# Fitting an antibody to a surface of rings and charges

How can an antibody cover oily side chains without stranding the charged groups beside them? Our target, a secreted protein (possibly just one domain of it), poses this problem on a face built largely of β-strands, where aromatic rings lie among acids and lysines.

Target sequence: MTKLHTLMLTGCLLALSPLASAETVNLTNSADGANRDAGIAAVKKKLQDACTDRKGSPDAASFEVVFEKTSENPNVPKPYYVDGKMKCELPG

Starting antibody Fv: VH: QVQLQQSGAELVRPGTSVKVSCKASGYFSNLPAIEWIKQRPGQGLEWIGVIYLSYGYTNYNEKFRVKATLTADKSSSTAYMQLSSLTSDDSAVYFCARVPLDYWGQGTLVTVSA VL: DIVMTQAAPSVPVTPGESVSISCRSSKSVINKHGKADLFWFLQRPGQSPQVLIYRGSKRFSGVPDRFSGSGSGTAFTLRISRVEAEDVGVYYCMQLLQYPYTFGSGTRLEIK

A model of the two together, with the target as the first chain:
């Protein structure tokens, strides 16, 4: 108990994260949806998953739509296309 | 990170056809749509068309409607462009890119020579 | 078709100076959400084009802040401050409002 607590505190203090660890990157991806809200939700999920798969911390508030368009073809089941970006804080 | 890997350079004869591939890889991407762009040597960019891989929907620049055929194989995340009835005017670098052109393949040089 | 016009085929510049590249569209490129579907690309010699600006004014990730986009509906400007040797290449504007998507003819940035 005490030894684990001490090691965690020592590791955190010695790491001095700003120089050796964290990097913020913009991730981008795209998705289709039945409508705008569905397309946005789908691309947000892709970006969050991509960030956490890289062991990062996604910044959901940073999400932006880069491009969006509704398909001209009425027979497309998911006519709403969204390309978006989101910041991901990567560990060092 | 999305990577779009295109097939290698092609040297072909007039009147034949060629098929260029564009494979998406990476953990981020189920390839929803791919665009194709032509660039003749020393010249500008021309949009050929787009294919939506999930449903095979295509939209072509009318200039290329007869020349180019866009297809896809969803299972391999690969888009294809076939150019038919090749002439010297078809000699160019052909790029694939993800909609909205935020990631580009490396380009495929097609040379049509007798 | 929406015609994209870049009136200057080339622009010479001295390193460290600023330059502006103009683009005009034959009709408004503002989409139904009030955003411009106008993109700027740089193609360096021997490379694929890379996106610099989306929505007329927003920088893509990794694009230095010396690149800025401005404009409205039919008239757009890419400004490059403190030009560096690596900025050499051809700059294209492009509309993604309606099919067929169309590029400007390109403006070559040349170091004097």
């Amino acid at each position: 108990m005490t030894k684990l607590h001490t090691l965690m505190l020592t590791g955190c203090l010695l790491a001095l994260s700003p120089l050796a660890s964290a990097e913020t990157v913009n991730l981008t991806n795209s998705a289709d949806g039945a409508n705008r809200d569905a397309g946005i939700a789908a691309v947000k999920k892709k970006l969050q998953d991509a960030c956490t798969d890289r062991k990062g911390s996604p910044d959901a508030a940073s999400f932006e739509v880069v491009f969006e368009k509704t398909s001209e073809n009425p027979n497309v089941p998911k006519p709403y296309y969204v390309d978006g970006k989101m910041k991901c804080e990567l560990p060092g | 990170q999305v990577q779009l890997q295109q097939s290698g350079a092609e040297l072909v004869r007039p009147g034949t056809s060629v098929k260029v591939s564009c494979k998406a890889s990476g953990y981020f991407s189920n390839l929803p749509a791919i665009e194709w762009i032509k660039q003749r040597p020393g010249q500008g960019l021309e949009w050929i068309g787009v294919i939506y891989l999930s449903y095979g929907y295509t939209n072509y620049n009318e200039k290329f409607r007869v020349k180019a055929t866009l297809t896809a194989d969803k299972s391999s995340s690969t888009a294809y462009m076939q150019l038919s009835s090749l002439t010297s005017d078809d000699s160019a670098v052909y790029f694939c890119a993800r909609v909205p052109l935020d990631y580009w393949g490396q380009g495929t040089l097609v040379t049509v020579s007798a | 078709d929406i015609v994209m016009t870049q009136a200057a085929p080339s622009v010479p510049v001295t390193p460290g100076e600023s330059v502006s590249i103009s683009c005009r569209s034959s009709k408004s490129v503002i989409n139904k959400h009030g955003k411009a579907d106008l993109f700027w690309f740089l193609q360096r010699p021997g490379q694929s084009p890379q996106v610099l600006i989306y929505r007329g004014s927003k920088r893509f990730s990794g694009v230095p802040d010396r690149f800025s986009g401005s404009g409205s509906g039919t008239a757009f400007t890419l400004r490059i401050s403190r030009v560096e040797a690596e900025d050499v290449g051809v700059y294209y504007c492009m509309q993604l409002l309606q099919y067929p998507y169309t590029f400007g003819s390109g403006t070559r940035l040349e170091i004097k």

HC and LC denote the antibody's heavy and light chains, numbered sequentially along each sequence rather than by an antibody scheme. All structures and binding effects here are computed, and none has been measured in a laboratory. Each step mutates the best design so far and is compared with it; mutations carry forward only when the step improves on it.

## 1. HC Y57N + HC P100M + LC R55Y + LC F60T

HC Tyr57 lies against target Asn73 and Val76, and HC Pro100 against Phe67 and Asp83. LC Arg55 hydrogen-bonds to the backbone of target Val65, while LC Phe60 covers Val66. What follows from replacing them together?

The variant is predicted to bind far worse, with no reliable placement on the target. Losing aromatic cover and a loop-stiffening proline could both contribute.

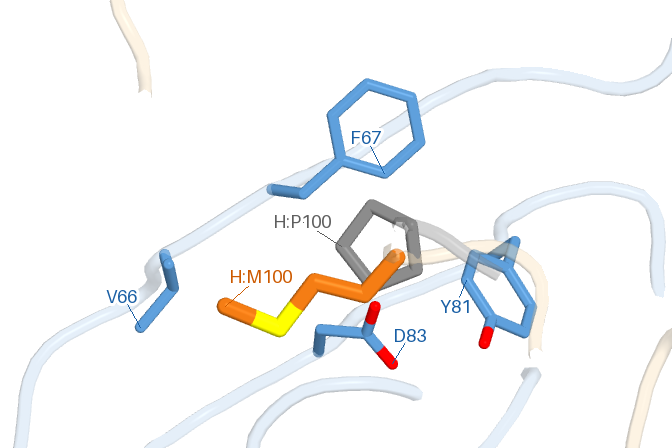
HC P100M near target Val66, Phe67, Tyr81 and Asp83, with the old side chain gray, the new one orange and target residues blue. Only one of the repeated predictions is pictured each time, with dashes for its possible hydrogen bonds; the description keeps to bonds found in a majority of the models.

## 2. HC S29G + HC Y103F + LC R55M + LC Y99F

HC Ser29 has no lasting contact, and HC Tyr103 hydrogen-bonds to target Thr28. LC Arg55 bonds to the target backbone, and LC Tyr99 rests on target Lys69. How much do their polar groups matter?

Predicted binding is far worse, and the complex becomes too uncertain to interpret. Phenylalanine and methionine cannot reproduce the old hydrogen bonds, but no individual cause is established.

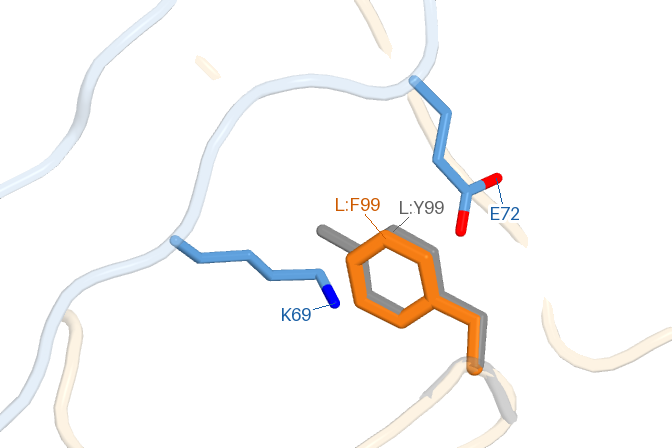
LC Y99F near target Lys69 and Glu72, with the variant overlaid on the earlier pose.

## 3. HC L31D + HC S54K

HC Leu31 makes no consistent target contact, and HC Ser54 only grazes target Asp32. What do charges do here?

Together they are predicted to bind far worse, leaving no trustworthy pose. Lysine should suit a nearby aspartate, so L31D is the likelier problem, perhaps because the leucine supports its own loop.

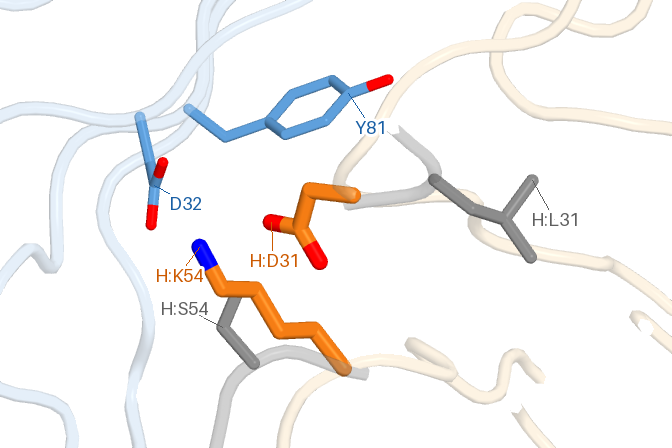
HC L31D + HC S54K near target Asp32 and Tyr81.

## 4. HC R98L + HC P100F + HC D102S + LC L97E

HC Arg98 forms a salt bridge with target Asp83 and hydrogen bonds with Thr28 and Asn29. HC Pro100 meets target Phe67 and Asp83, HC Asp102 sits near that same acid, and the backbone of LC Leu97 bonds to target Lys69. How does a less charged CDR-H3 fare?

This design is predicted to bind worse. HC Phe100 adds contact with target Tyr81 and LC Glu97 keeps the backbone bond, but HC Leu98 and Ser102 hold nothing. HC Val99 also loses its contact with target Phe67 and its backbone bond to Tyr81. These losses probably outweigh relief from the repulsion between acids.

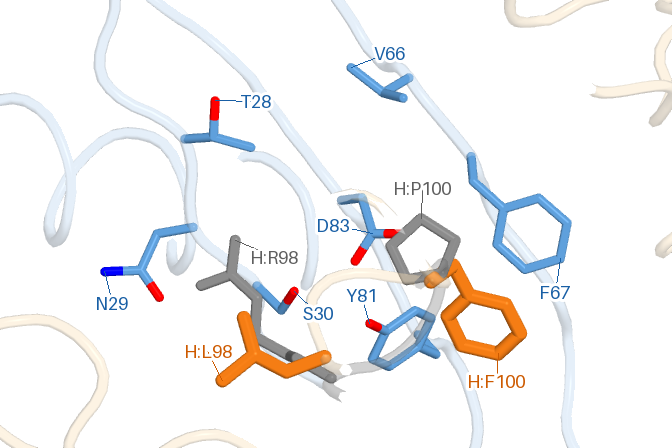
HC P100F + HC R98L near target Thr28, Asn29, Phe67, Tyr81 and Asp83.

## 5. HC S54L + HC Y55F

HC Ser54 brushes target Asp32, and HC Tyr55 leans on the target loop at Val76, Pro77 and Lys78. What does an oilier CDR-H2 bring?

It brings far worse predicted binding and no dependable pose. Leucine offers an aspartate no polar partner, which may be the reason, though the missing tyrosine hydroxyl could also matter.

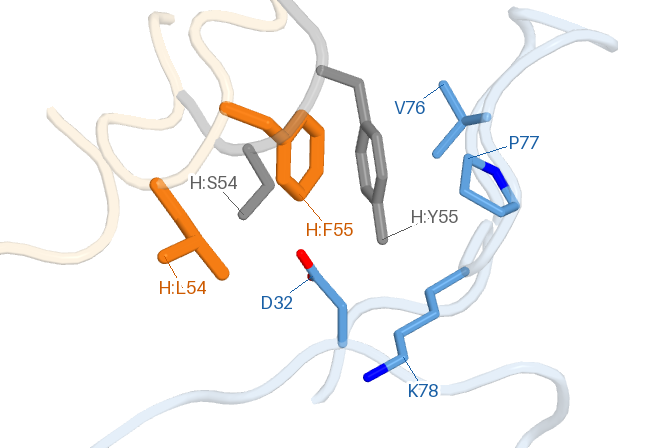
HC Y55F + HC S54L near target Asp32, Val76, Pro77 and Lys78.

## 6. HC V99K + LC R59Y

HC Val99 nestles against target Phe67 and Tyr81, and its backbone hydrogen-bonds to Tyr81. LC Arg59 just reaches target Lys85. What happens when one site gains a charge and the other loses one?

The pair is predicted to bind far worse, with no settled arrangement. A long, charged lysine plausibly fits poorly against the target's rings, although it is not tested alone.

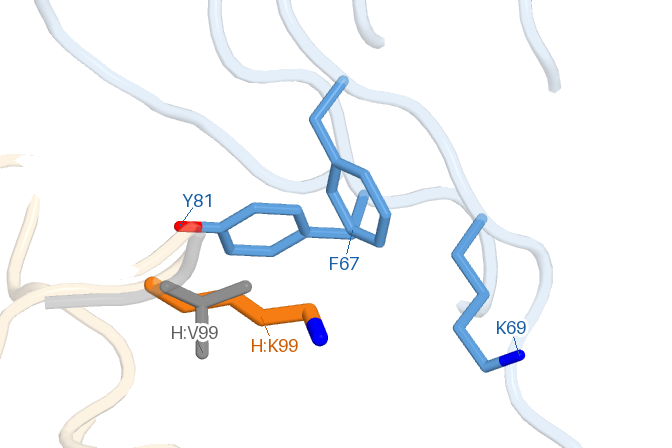
HC V99K near target Phe67, Lys69 and Tyr81, with the variant overlaid on the earlier pose.

## 7. HC R98S + LC F60L + LC S61T + LC Y99R

HC Arg98 pairs with target Asp83, while LC Phe60, Ser61 and Tyr99 touch target Val66, Asn26 and Lys69, respectively. How do these scattered replacements add up?

Binding is predicted to be far worse, and no convincing complex emerges. Serine cannot make the salt bridge, and LC Arg99 could repel target Lys69.

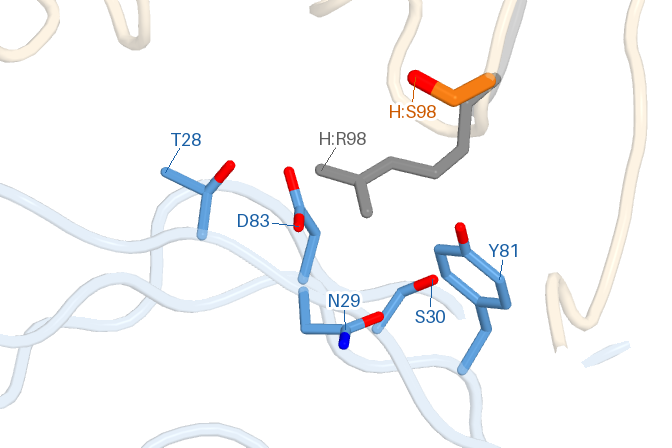
HC R98S near target Thr28, Asn29 and Asp83, with the variant overlaid on the earlier pose.

## 8. HC A33L + HC V99T

HC Ala33 scarcely reaches target Tyr81, which HC Val99 contacts along with Phe67. What comes of enlarging the first and giving the second a hydroxyl?

The variant is predicted to bind better and becomes the best design so far. HC Leu33 now presses on target Tyr81, while HC Thr99, shaped much like valine, keeps the ring contacts and backbone bond. The pose shifts, and LC Leu97 and Tyr101 release target Lys69. Fuller cover of Tyr81 may explain the gain, but neither mutation can take sole credit.

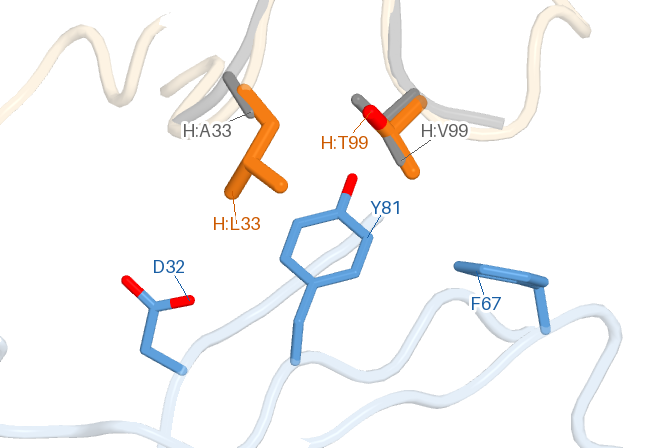
HC V99T + HC A33L near target Asp32, Phe67 and Tyr81, with the old binder overlaid on the new pose.

## 9. LC R55P + LC R59N + LC S61Y + LC L96R

LC Arg55 bonds to the backbone of target Val65, LC Arg59 skims Lys85, and LC Ser61 and Leu96 meet Asn26 and Phe67, respectively. How does the light chain respond to this remodelling?

The result is predicted to bind far worse. LC Tyr61 and Arg96 keep their predecessors' partners, but LC Pro55 and Asn59 make no stable contact. The pose moves, restoring some starting contacts while breaking the bond from LC Tyr54 to target Glu64. Proline may distort CDR-L2, and arginine may be costly beside target Phe67.

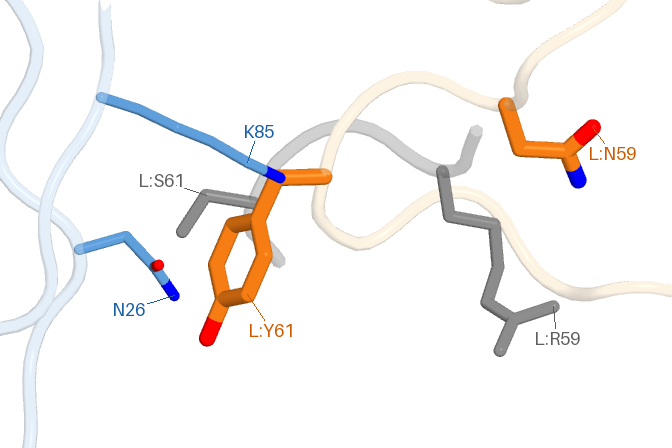
LC S61Y + LC R59N near target Asn26 and Lys85.

## 10. HC P32N + HC P100Q + LC Y54K + LC S61N

HC Pro32 now only grazes target Ser30, while HC Pro100 sits on Phe67 and Asp83. LC Tyr54, a framework residue, covers target Val66 and hydrogen-bonds to Glu64 and Lys85; LC Ser61 touches Asn26. What do polar replacements achieve?

They leave the design predicted to bind far worse, without a credible pose. Removing prolines may loosen the loops, and lysine cannot copy the tyrosine's mix of flat surface and hydrogen bonding.

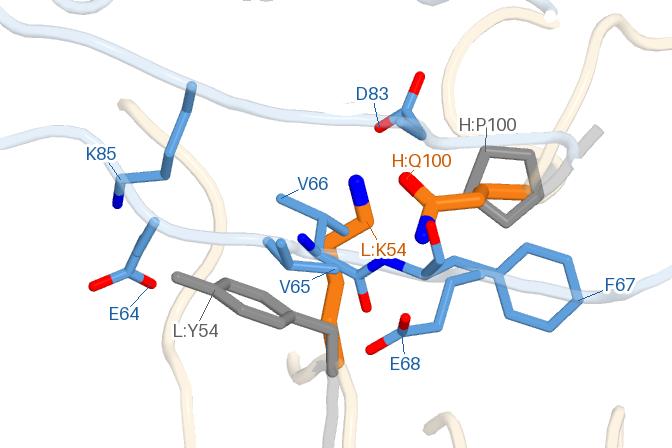
HC P100Q + LC Y54K near target Glu64, Val66, Phe67, Asp83 and Lys85, with the variant overlaid on the earlier pose.

## 11. HC N30D + HC P32Y + HC S54K + LC G56A

HC Asn30 lightly touches target Ser30 and Lys46, and HC Pro32 brushes Ser30. HC Ser54 and LC Gly56 have no regular partners. What do added charge and bulk do here?

This combination is predicted to bind better and becomes the best design so far. HC Asp30 forms a salt bridge with target Lys46, and HC Lys54 with target Asp32. HC Tyr32 spreads over target Ser30, Ala31, Asp32 and Tyr81 and hydrogen-bonds to Lys46, while LC Ala56 stays out of contact. HC Phe28 gains target Thr28 and Asn29, though HC Tyr103 and LC His33 lose their bonds to target Thr28 and Tyr80.

Matched charges around a broad ring probably drive the gain together. The presence of S54K also strengthens the suspicion against L31D in step 3.

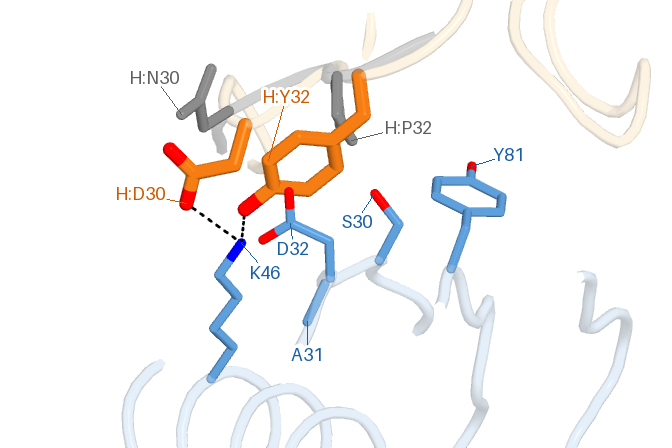
HC P32Y + HC N30D near target Ser30, Ala31, Asp32, Lys46 and Tyr81.

## 12. HC Y32E + LC Y54K

HC Tyr32 covers the patch around target Asp32 and Tyr81, and LC Tyr54 links target Glu64, Val66 and Lys85. Can charges stand in for these rings?

The exchange is predicted to bind far worse. HC Glu32 still touches target Tyr81 but sits near the like charge of target Asp32. LC Lys54 keeps target Val66 and gains a salt bridge to Asp83, yet loses the tyrosine's hydrogen bonds. The new bridge apparently cannot offset the repulsion and lost contacts.

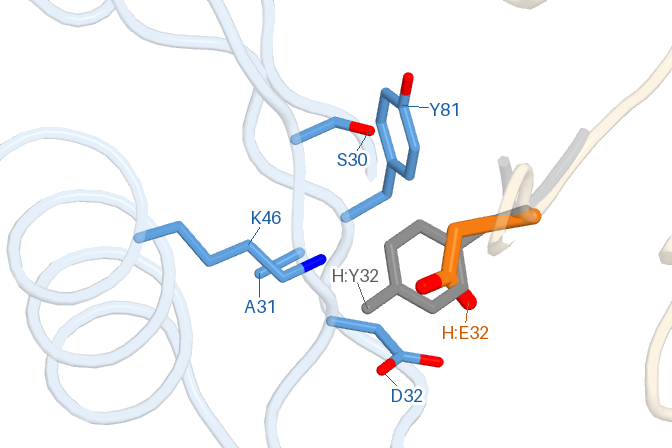
HC Y32E near target Ser30, Ala31, Asp32, Lys46 and Tyr81.

## 13. LC K32H + LC R55S

LC Lys32 makes glancing contact with target Thr70, and LC Arg55 bonds to the backbone of target Val65. What changes with shorter side chains?

Predicted binding stays about the same, so the mutations are not kept. LC His32 has no lasting partner, LC Ser55 merely skims target Val66, and LC His33 regains its bond to target Tyr80. The arginine's bond seems dispensable, so its loss alone is a weak explanation for earlier setbacks.

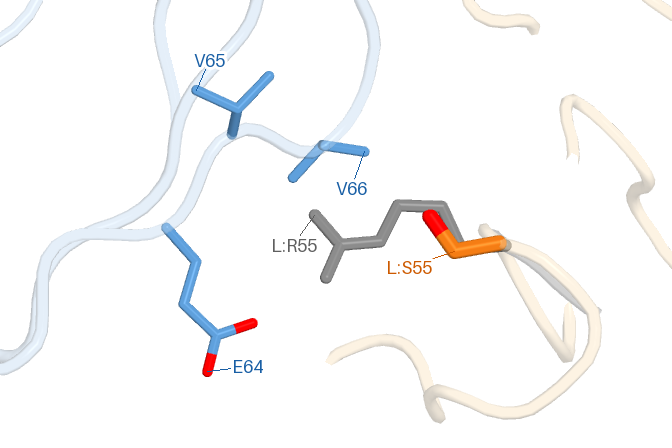
LC R55S near target Glu64, Val65 and Val66.

## 14. HC Y32D + LC Y99I

HC Tyr32 lies over target Asp32 and bonds to Lys46, while LC Tyr99 rests on target Lys69. How do a short acid and a branched hydrocarbon compare?

They are predicted to bind far worse, and the pose becomes unreliable. As in step 12, an acid may be repelled by target Asp32, though Y99I could contribute.

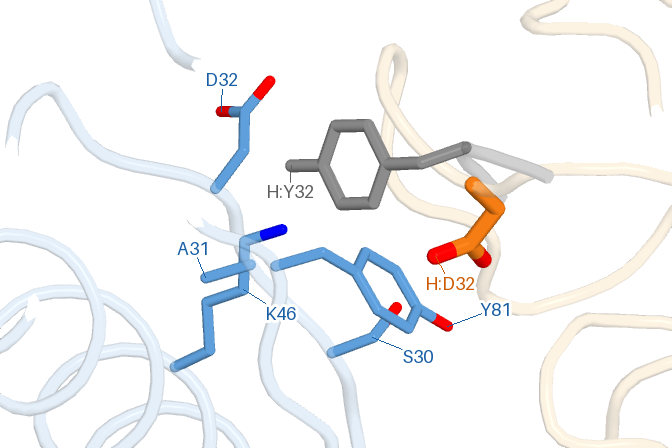
HC Y32D near target Asp32, Lys46 and Tyr81, with the variant overlaid on the earlier pose.

## 15. HC Y32H + LC D37S

HC Tyr32 spans target Ser30 to Asp32, plus Lys46 and Tyr81. LC Asp37 lies against target Phe67. What is the effect of trimming both?

The trimmed design is predicted to bind far worse. HC His32 retains target Ala31, Tyr81 and the bond to Lys46, but loses Ser30 and Asp32. LC Ser37 hardly reaches target Phe67. Either loss of surface could be responsible.

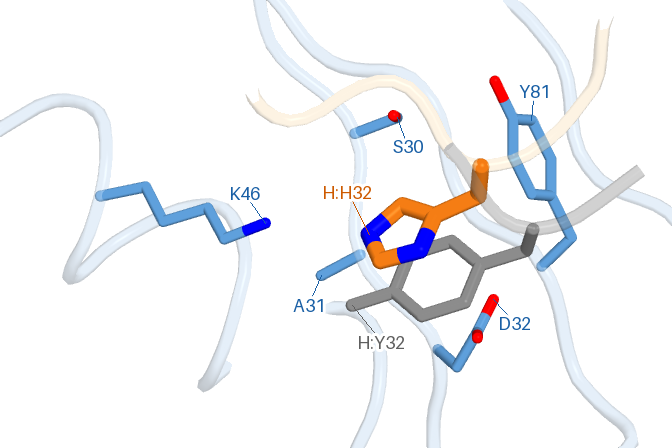
HC Y32H near target Ser30, Ala31, Asp32, Lys46 and Tyr81.

## 16. HC Y32H + LC R59D

Histidine again replaces HC Tyr32 on the patch beside target Tyr81, this time with a charge reversal at LC Arg59, which brushes target Lys85. Does the companion mutation matter?

This pair is predicted to bind about as well as the best design so far, which stays in place. HC His32 contacts target Ala31 and Tyr81 and hydrogen-bonds to Asp32, while LC Asp59 remains marginal. Histidine therefore seems tolerable, pointing to D37S as the main cost in step 15, unless R59D compensates here.

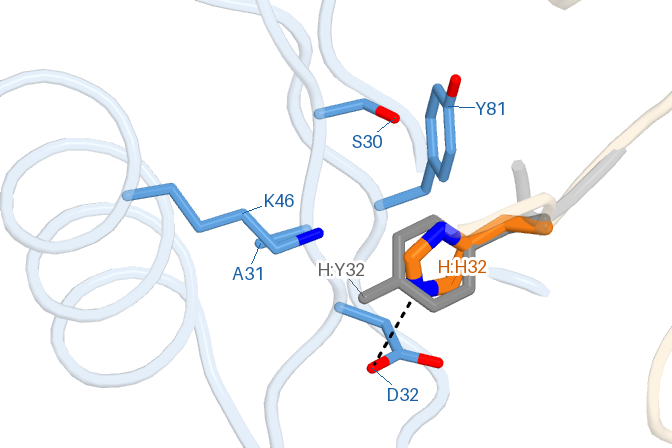
HC Y32H near target Ser30, Ala31, Asp32, Lys46 and Tyr81.

## 17. HC Y32G + LC S61E

HC Tyr32 covers its broad patch, whereas LC Ser61 now only grazes target Asn26. What happens if one side chain vanishes and the other grows?

Worse binding is predicted. LC Glu61 gains a hydrogen bond to target Asn26, and HC Arg98 and Tyr103 bond to target Thr28, but HC Gly32 touches nothing consistently. Those gains probably cannot replace the ring. The drop is milder than with acids at this position, consistent with repulsion costing more than a gap, although the companion mutations differ.

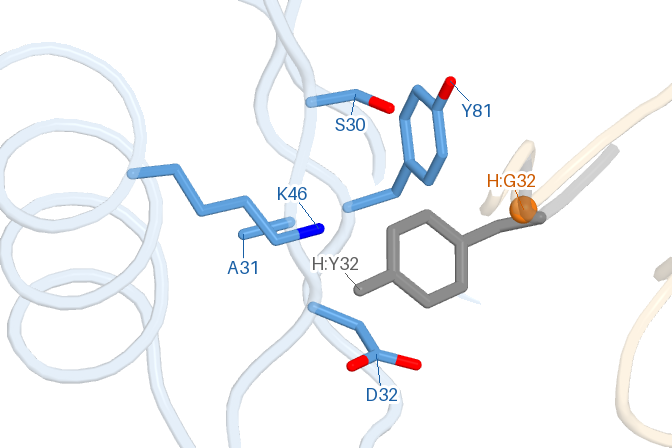
HC Y32G near target Ser30, Ala31, Asp32, Lys46 and Tyr81.

## 18. HC Y32M + HC T99A + LC R55N + LC L96W

HC Tyr32 and Thr99 both touch target Tyr81, HC Thr99 and LC Leu96 meet target Phe67, and LC Arg55 bonds to the target backbone. How does redistributing bulk around the rings turn out?

The variant is predicted to bind far worse, with no well-defined complex. Methionine lacks tyrosine's hydroxyl, alanine may leave a gap, and tryptophan may crowd target Phe67, but these effects cannot be separated.

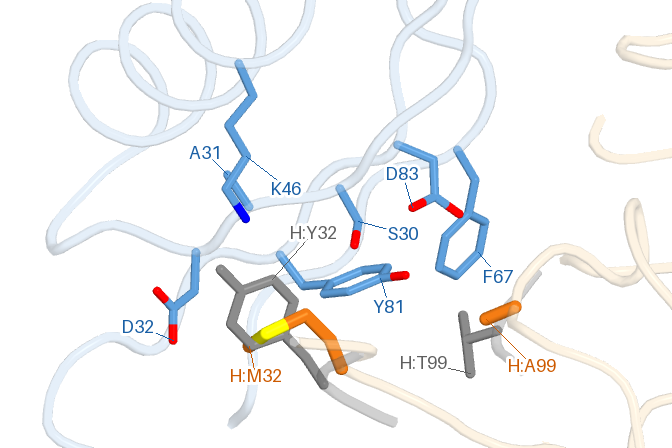
HC Y32M + HC T99A near target Asp32, Lys46, Phe67 and Tyr81.

## The resulting design and what the target asks for

The best design overall comes from step 11 and carries HC N30D + HC P32Y + HC A33L + HC S54K + HC V99T + LC G56A. It is predicted to bind far better than the start, with moderate confidence in the modelled interface.

Final antibody Fv: VH: QVQLQQSGAELVRPGTSVKVSCKASGYFSDLYLIEWIKQRPGQGLEWIGVIYLKYGYTNYNEKFRVKATLTADKSSSTAYMQLSSLTSDDSAVYFCARTPLDYWGQGTLVTVSA VL: DIVMTQAAPSVPVTPGESVSISCRSSKSVINKHGKADLFWFLQRPGQSPQVLIYRASKRFSGVPDRFSGSGSGTAFTLRISRVEAEDVGVYYCMQLLQYPYTFGSGTRLEIK

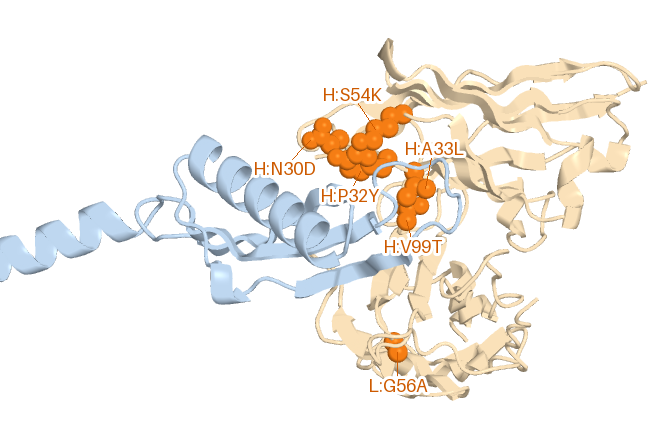
The whole final complex, with the target pale blue, the binder pale orange and side chains that differ from the start as orange spheres.

The predictions favor close cover of target Phe67 and Tyr81. That means leucine at HC 33, a compact branched residue at HC 99 and proline at HC 100, with LC Asp37, Phe39 and Leu96 around the phenylalanine. At HC 32 they favor a ring that can hydrogen-bond: tyrosine, or possibly histidine.

Around this core they favor matched charges: HC Asp30 with target Lys46, HC Lys54 with Asp32, HC Arg98 with Asp83 and LC Lys58 with Glu64. LC Tyr54 and Phe60 cover target Val66, while LC 32 and 55 appear more forgiving.

Since mutations always come in groups, the cautions are inferences. The predictions argue against acids at HC 31 or 32, lysine at HC 99 or LC 54, shortening LC Asp37, and giving up the salt bridge from HC Arg98.